# Designing a nanobody against a Vibrio LysR family regulator

The target is a LysR family transcriptional regulator from Vibrio, possibly just one domain of it: MERHSLDDLLLFVSVARYQSLTQASERLNVPLATLSRKLKRLETNLNCRLFNRSAHHFALTNDGEKYYQLCEPLLLSLNNVTSRIATERQSLSGTSKYQRQLT

The starting nanobody is: QVQLVESGGGLVQPGGSLRLSCAASGSISSILSMGWYRQAPGEQRESVASMFSDGGTDYADSVKGRFTISRDNAKNTVALQMNSLKPEDTAVYYCHADTLEGDNRVDYWGQGTQVTVSS

Folding the sequences together gives this model.
Amino acid sequence: MERHSLDDLLLFVSVARYQSLTQASERLNVPLATLSRKLKRLETNLNCRLFNRSAHHFALTNDGEKYYQLCEPLLLSLNNVTSRIATERQSLSGTSKYQRQLT
Amino acid sequence: QVQLVESGGGLVQPGGSLRLSCAASGSISSILSMGWYRQAPGEQRESVASMFSDGGTDYADSVKGRFTISRDNAKNTVALQMNSLKPEDTAVYYCHADTLEGDNRVDYWGQGTQVTVSS
Repeated sequence: MERHSLDDLLLFVSVARYQSLTQASERLNVPLATLSRKLKRLETNLNCRLFNRSAHHFALTNDGEKYYQLCEPLLLSLNNVTSRIATERQSLSGTSKYQRQLT
Repeated sequence: QVQLVESGGGLVQPGGSLRLSCAASGSISSILSMGWYRQAPGEQRESVASMFSDGGTDYADSVKGRFTISRDNAKNTVALQMNSLKPEDTAVYYCHADTLEGDNRVDYWGQGTQVTVSS
């Protein structure tokens, strides 16, 4: 899995949650052009369109809805794993320091 | 509302070169990127090259190293330099603009220009 694909998935999930490219850009502090480019790259790599390109309302395509439903829980699970690792390292590091000082 | 005008298509021999140009007019402040797609008979339209407003570019793997997209000094105009053309590059090339109008993403397309690579 390429690194930029995972980052682009995170941006996609955020845009889908806000239902607005502009709001996602503001909330994530990512310029609109950068966001647009990364999302287009994601669609190219997946070989499908994720956003409906009508002039009416923000909407995901059927593929976009499927990717959102698949990706959101996986990203939440990844967040949980990284949080556990950070907590465990802090705990182990603290124990190690005390042992070294006592010897 | 964005209008796109392409130019520069035509017939060329294999190994030759062509330069496409596309100028945007109308509500041009809403444009996030401009570029080209192409479509050969019986095939799906595919992205060829894109120029983003931040200066970033993307290319299809099949054209990397042969095609170069650039923005010229005329604002909201992009050009596609196509070198080392192959028969597989034969297609209708469509200028494309990706715009953001309010919260809506909107695609605009040119009429298309034929590129034919044949001996």

The site spans helical target residues, including L21, A33, S36, R37 and K40, and loop residues, including S20, R49, R53 and H56. Numbering runs sequentially along each chain, without an antibody scheme. All structures and binding effects here are predictions and may be mistaken. Each mutant is compared with the parent sequence, the best design up to that point.

## The base of CDR3, and CDR1

What does H96V do at the start of the binder's CDR3?

Result: The mutant ranks worse. H96 has no steady target contact, yet with valine the complex cannot be placed reliably. The contacts do not explain why.

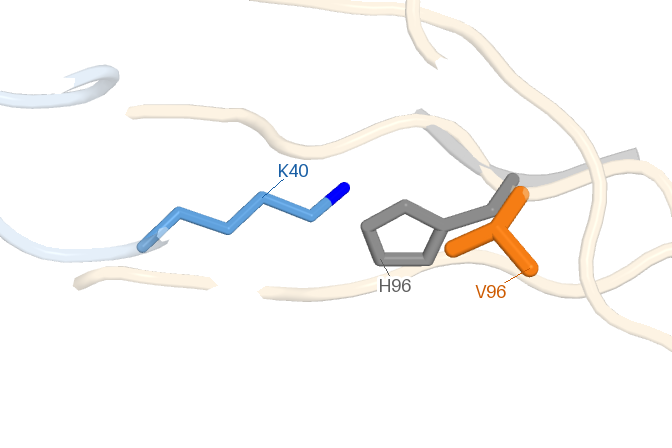
H96V is shown with target K40, with the old side chain gray, the new one orange and the target blue. Only one of the repeated predictions is pictured each time, with dashes for its possible hydrogen bonds; the text goes by what most predictions agree on, which may be fewer bonds.

How does L32Y fare in CDR1?

Result: It ranks worse. The binder's leucine rests against target S36, while the tyrosine mutant has no dependable pose. The larger ring may fit poorly beside the helix.

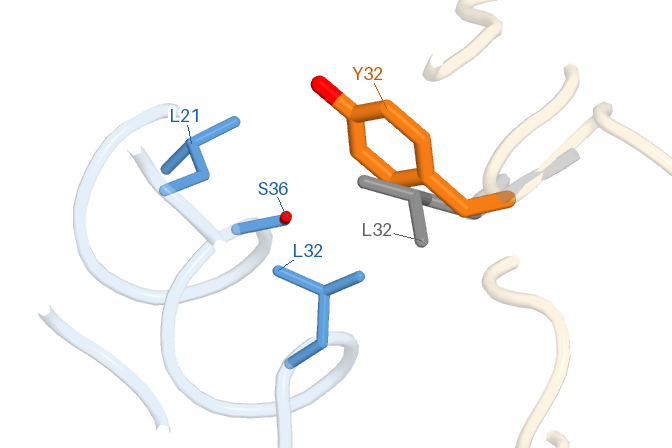
L32Y is shown with target L21, L32 and S36.

## CDR2 and the target helix

What happens with D54Y+D58W, both in CDR2?

Result: The pair ranks far worse. Binder D54 packs against target A33 and forms a salt bridge with R37, while binder D58 only grazes target R37 and R41. The mutant's placement is uncertain. Trading two acids for bulky rings near arginines could be costly, though their effects cannot be separated.

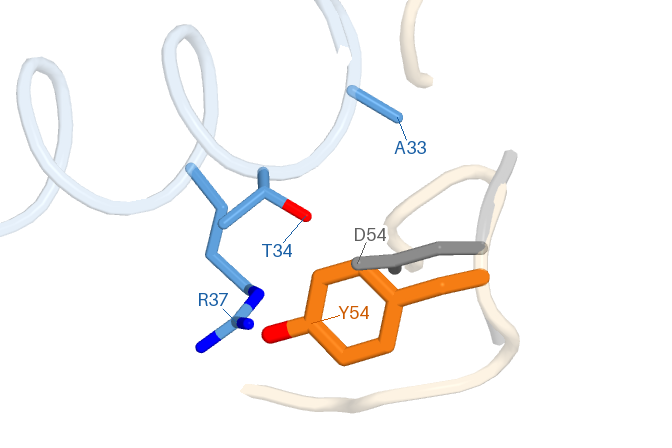
D54Y is laid onto the parent's pose near target A33, T34 and R37.

What about D54T+D98E, in CDR2 and CDR3?

Result: This mutant ranks far worse, and no reliable pose emerges. Threonine lacks the charge for D54's salt bridge. Glutamate keeps the charge but lengthens binder D98, which hydrogen-bonds to target S36 and pairs with R53. Either substitution could be responsible.

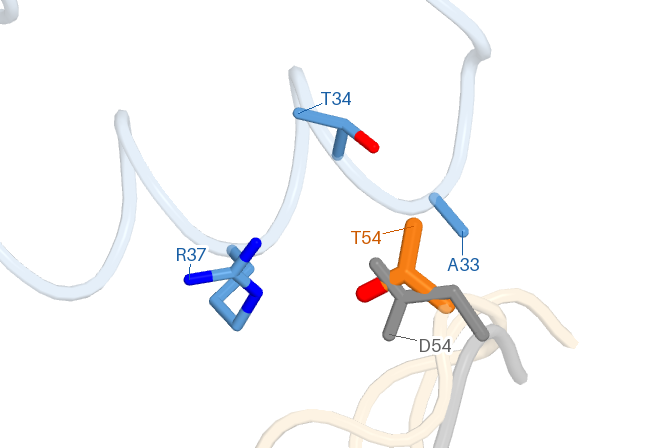
D54T is laid onto the parent's pose near target A33, T34 and R37.

How does CDR2 respond to G56V+D58E?

Result: The mutant ranks better and becomes the parent sequence. Both original residues only brush target R37, and both replacements pack against it. Valine adds nonpolar surface, and glutamate extends the acid's reach. Both plausibly suit a long arginine side chain, but neither can be credited alone.

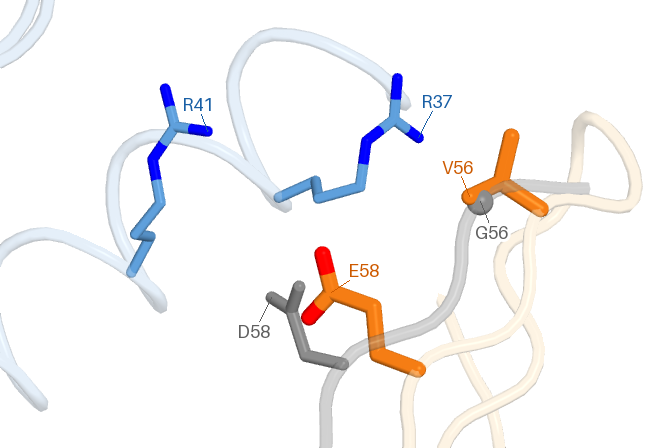
G56V+D58E is shown with target R37 and R41.

## The CDR3 and CDR2 contacts

What does D103G do in CDR3?

Result: It ranks worse. Binder D103 packs against target S20 and hydrogen-bonds to it, while the glycine mutant has no well-defined pose. In this parent, the loop may depend on that side-chain contact.

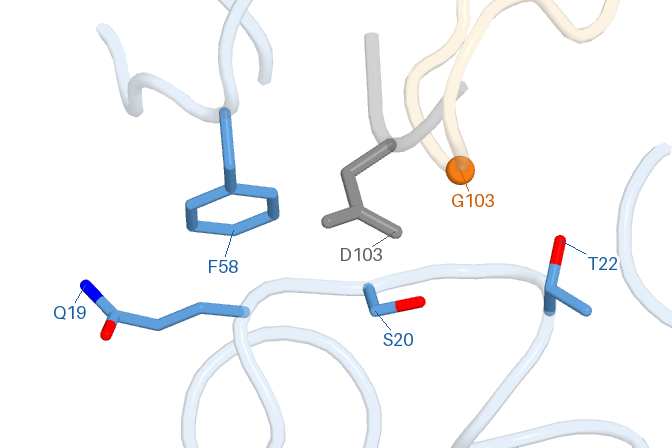
D103G is shown with target Q19, S20, T22 and F58.

How does F52M compare in CDR2?

Result: It ranks far worse. The binder's phenylalanine lies against target R37, and with methionine the pose becomes uncertain. A flat, rigid ring probably supports the arginine in a way a flexible chain cannot.

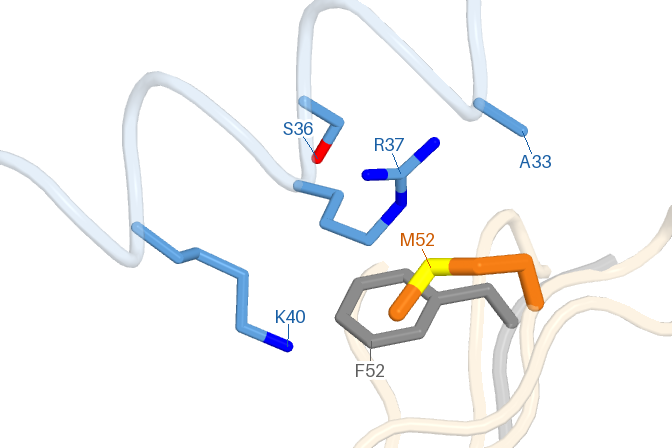
F52M is shown with target A33, S36, R37 and K40.

What follows from the charge reversal R105E in CDR3?

Result: The mutant ranks better and is carried forward. Binder R105 holds a positive charge close to target R53. Glutamate forms a salt bridge there instead, keeping the packing on target L21 and the hydrogen bond to S36. Turning repulsion into attraction is the likely benefit.

Other contacts shift too. Target K40 gains a hydrogen bond from binder S33 and a salt bridge from D98, while losing its bond to binder S50. Binder L32 and N104 stop packing on target S36 and H56, respectively.

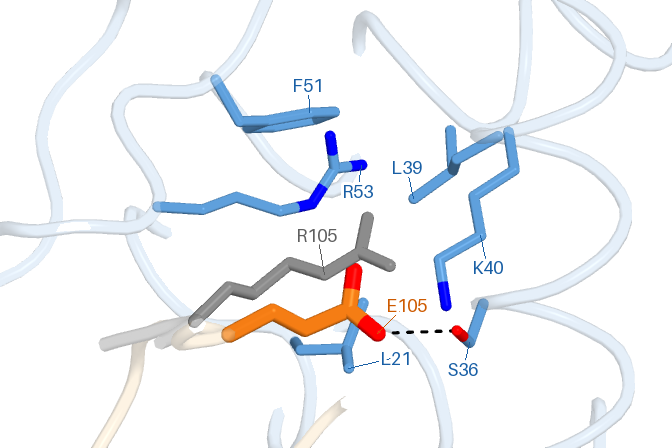
R105E is shown with target L21, S36, K40 and R53.

What is the effect of S53P in CDR2?

Result: It ranks far worse. Proline packs against target A33, which the serine hardly reaches, but neighbouring binder D54 loses its own packing there. Proline's constrained backbone may distort the loop, so an added contact need not be a gain.

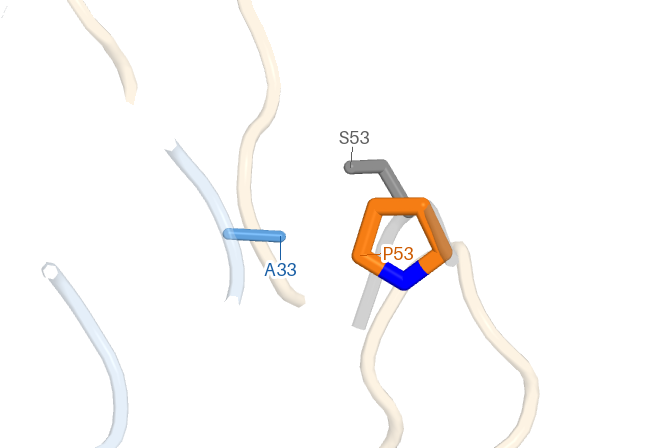
S53P is shown with target A33.

How does D54L fare at the next CDR2 position?

Result: This mutant ranks far worse and cannot be positioned reliably. Leucine could in principle pack on target A33, but it cannot replace aspartate's salt bridge to R37, which suggests that the charge matters.

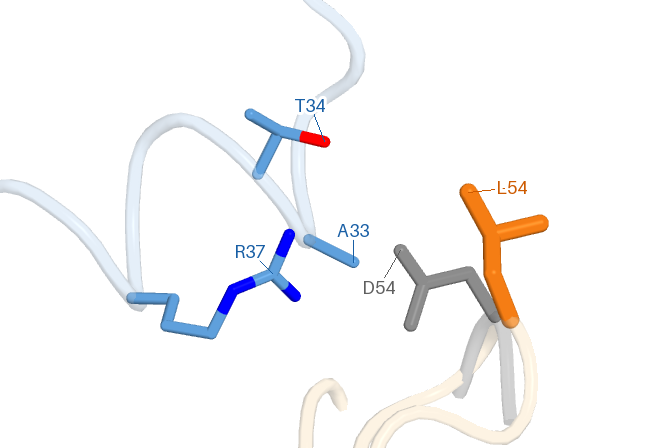
D54L is laid onto the parent's pose near target A33, T34 and R37.

What does N104D do in CDR3?

Result: It ranks far worse, with no dependable pose. Binder N104 hydrogen-bonds to the backbone of target N52, A55 and H57 and packs against H57 and F58. Aspartate has a similar shape but cannot donate side-chain hydrogen bonds, so it may be a poor partner for backbone carbonyls.

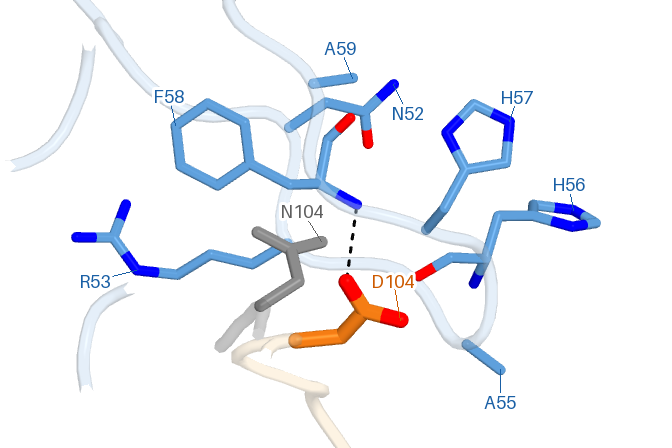
N104D is shown with target N52, A55, H57 and F58.

What happens with L32V+D98G, in CDR1 and CDR3?

Result: Together they rank far worse, and the pose is unresolved. Binder L32 by now only skims target L21, L32 and S36, whereas binder D98 hydrogen-bonds to target S36 and forms a salt bridge with K40. Losing the acid looks the likelier cause, but the pair does not isolate it.

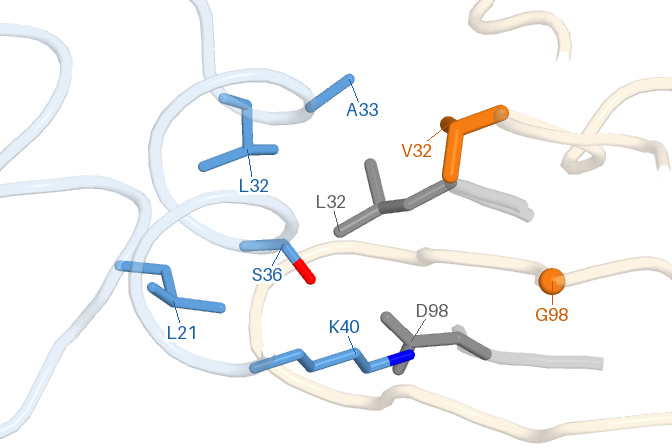
L32V+D98G is shown with target L21, L32, S36 and K40.

How does D103W fare in CDR3?

Result: It ranks far worse. In this parent, binder D103 contacts target S20 and also makes a backbone-to-backbone hydrogen bond with L21. The tryptophan mutant has no reliable placement, perhaps because its bulk obstructs that close approach.

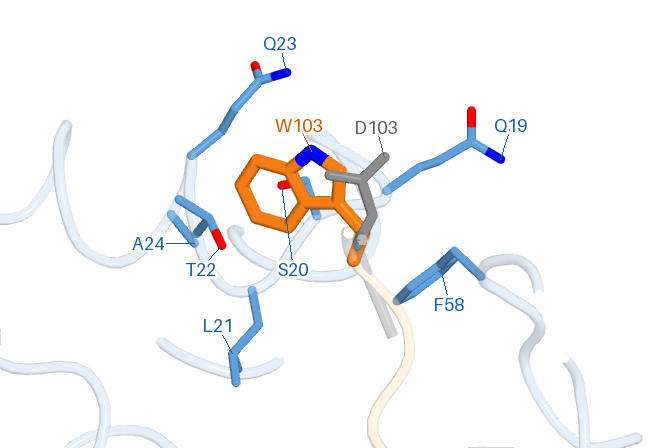
D103W is laid onto the parent's pose near target S20, L21 and T22.

And D54Q, in CDR2?

Result: The mutant ranks far worse. Glutamine makes no steady target contact, losing both the packing on target A33 and the salt bridge to R37. Polarity alone seems insufficient, and every replacement tried here removes the negative charge.

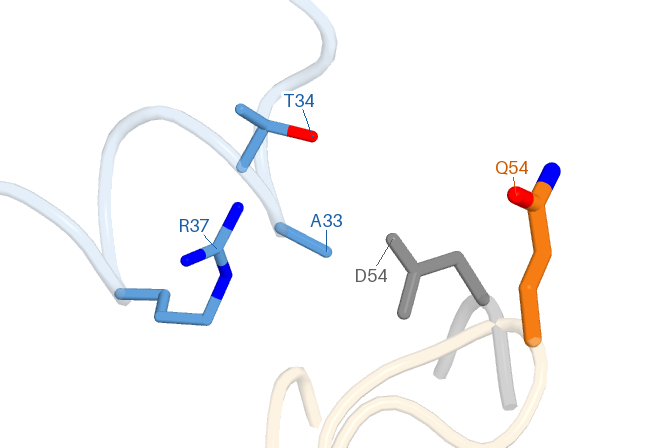
D54Q is shown with target A33, T34 and R37.

## CDR3 and the target loops

What does D103G do in the current parent sequence?

Result: It ranks better and is kept. Glycine gives up the contacts with target S20 but retains the backbone bond to L21. Binder S33 loses its hydrogen bond to target K40, and binder D98 its packing there.

The same substitution ranked worse earlier, and the two parents differ only by R105E. With E105 and the backbone bond in place, the loop may no longer need the aspartate. A substitution's effect can depend on its neighbours.

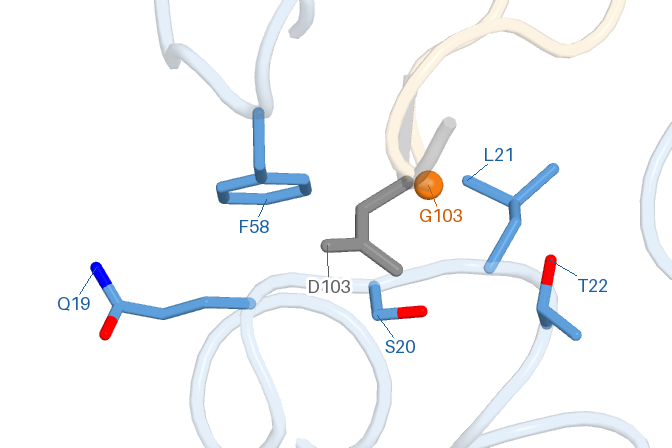
D103G is shown with target S20, L21 and T22.

How does D107E compare, further along CDR3?

Result: The mutant ranks better and is adopted. Both acids pack against target R53 and share a backbone hydrogen bond with it, but the salt bridge moves from R53 to R49. Glutamate's extra length probably lets it reach this second arginine while binder E105 pairs with the first.

Binder S33 regains its bond to target K40, binder F52 packs on that lysine, and binder G103 adds a backbone bond to target T22. Binder D98 loses its links to target S36 and R53, and binder L100 leaves target L21.

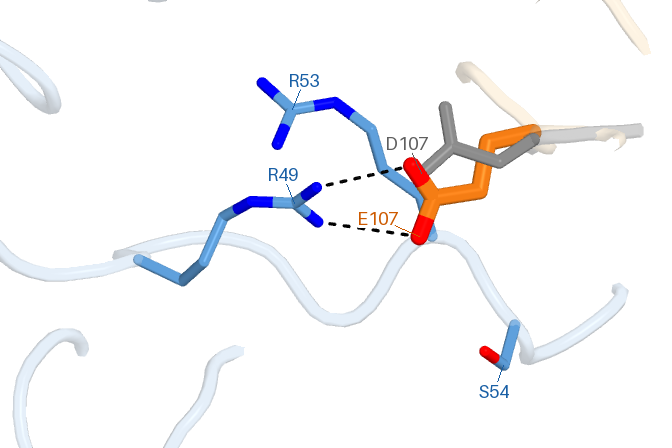
D107E is shown with target R49, R53 and S54.

## What the target wants

The best design carries G56V+D58E+D103G+R105E+D107E. It ranks far better than the start, with a confidently predicted interface.

Its sequence is: QVQLVESGGGLVQPGGSLRLSCAASGSISSILSMGWYRQAPGEQRESVASMFSDGVTEYADSVKGRFTISRDNAKNTVALQMNSLKPEDTAVYYCHADTLEGGNEVEYWGQGTQVTVSS

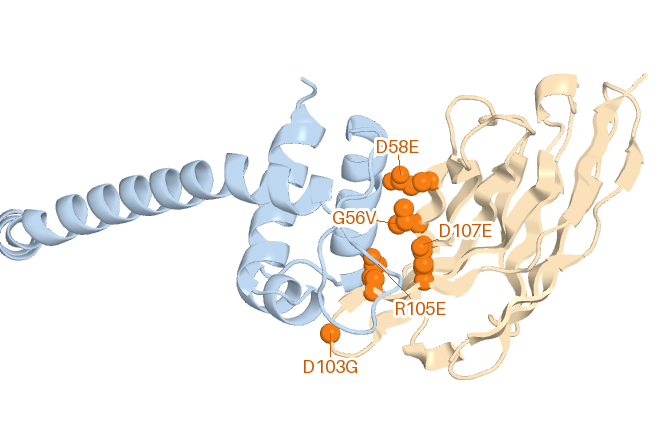
The final complex shows the target in pale blue, the binder in pale orange and the substituted side chains as orange spheres.

The predictions favor acids facing the target's basic residues: binder D98 at K40, E105 at R53 and E107 at R49. They also favor packing around target R37 by the binder's aromatic F52 and the V56 and E58 pair. Binder D54 is preferred over every replacement tried, although in the final model it packs on target A33 without the salt bridge.

Near target L21 and T22, the predictions favor backbone hydrogen bonds from binder G103, with glycine preferred only once E105 is present. Binder position 104 favors asparagine over aspartate, and its backbone partners end up being target Q19 and L21.

In the binder, the models argue against a positive charge at 105, proline at 53, methionine at 52, valine at 96 and large rings at 32 or 103.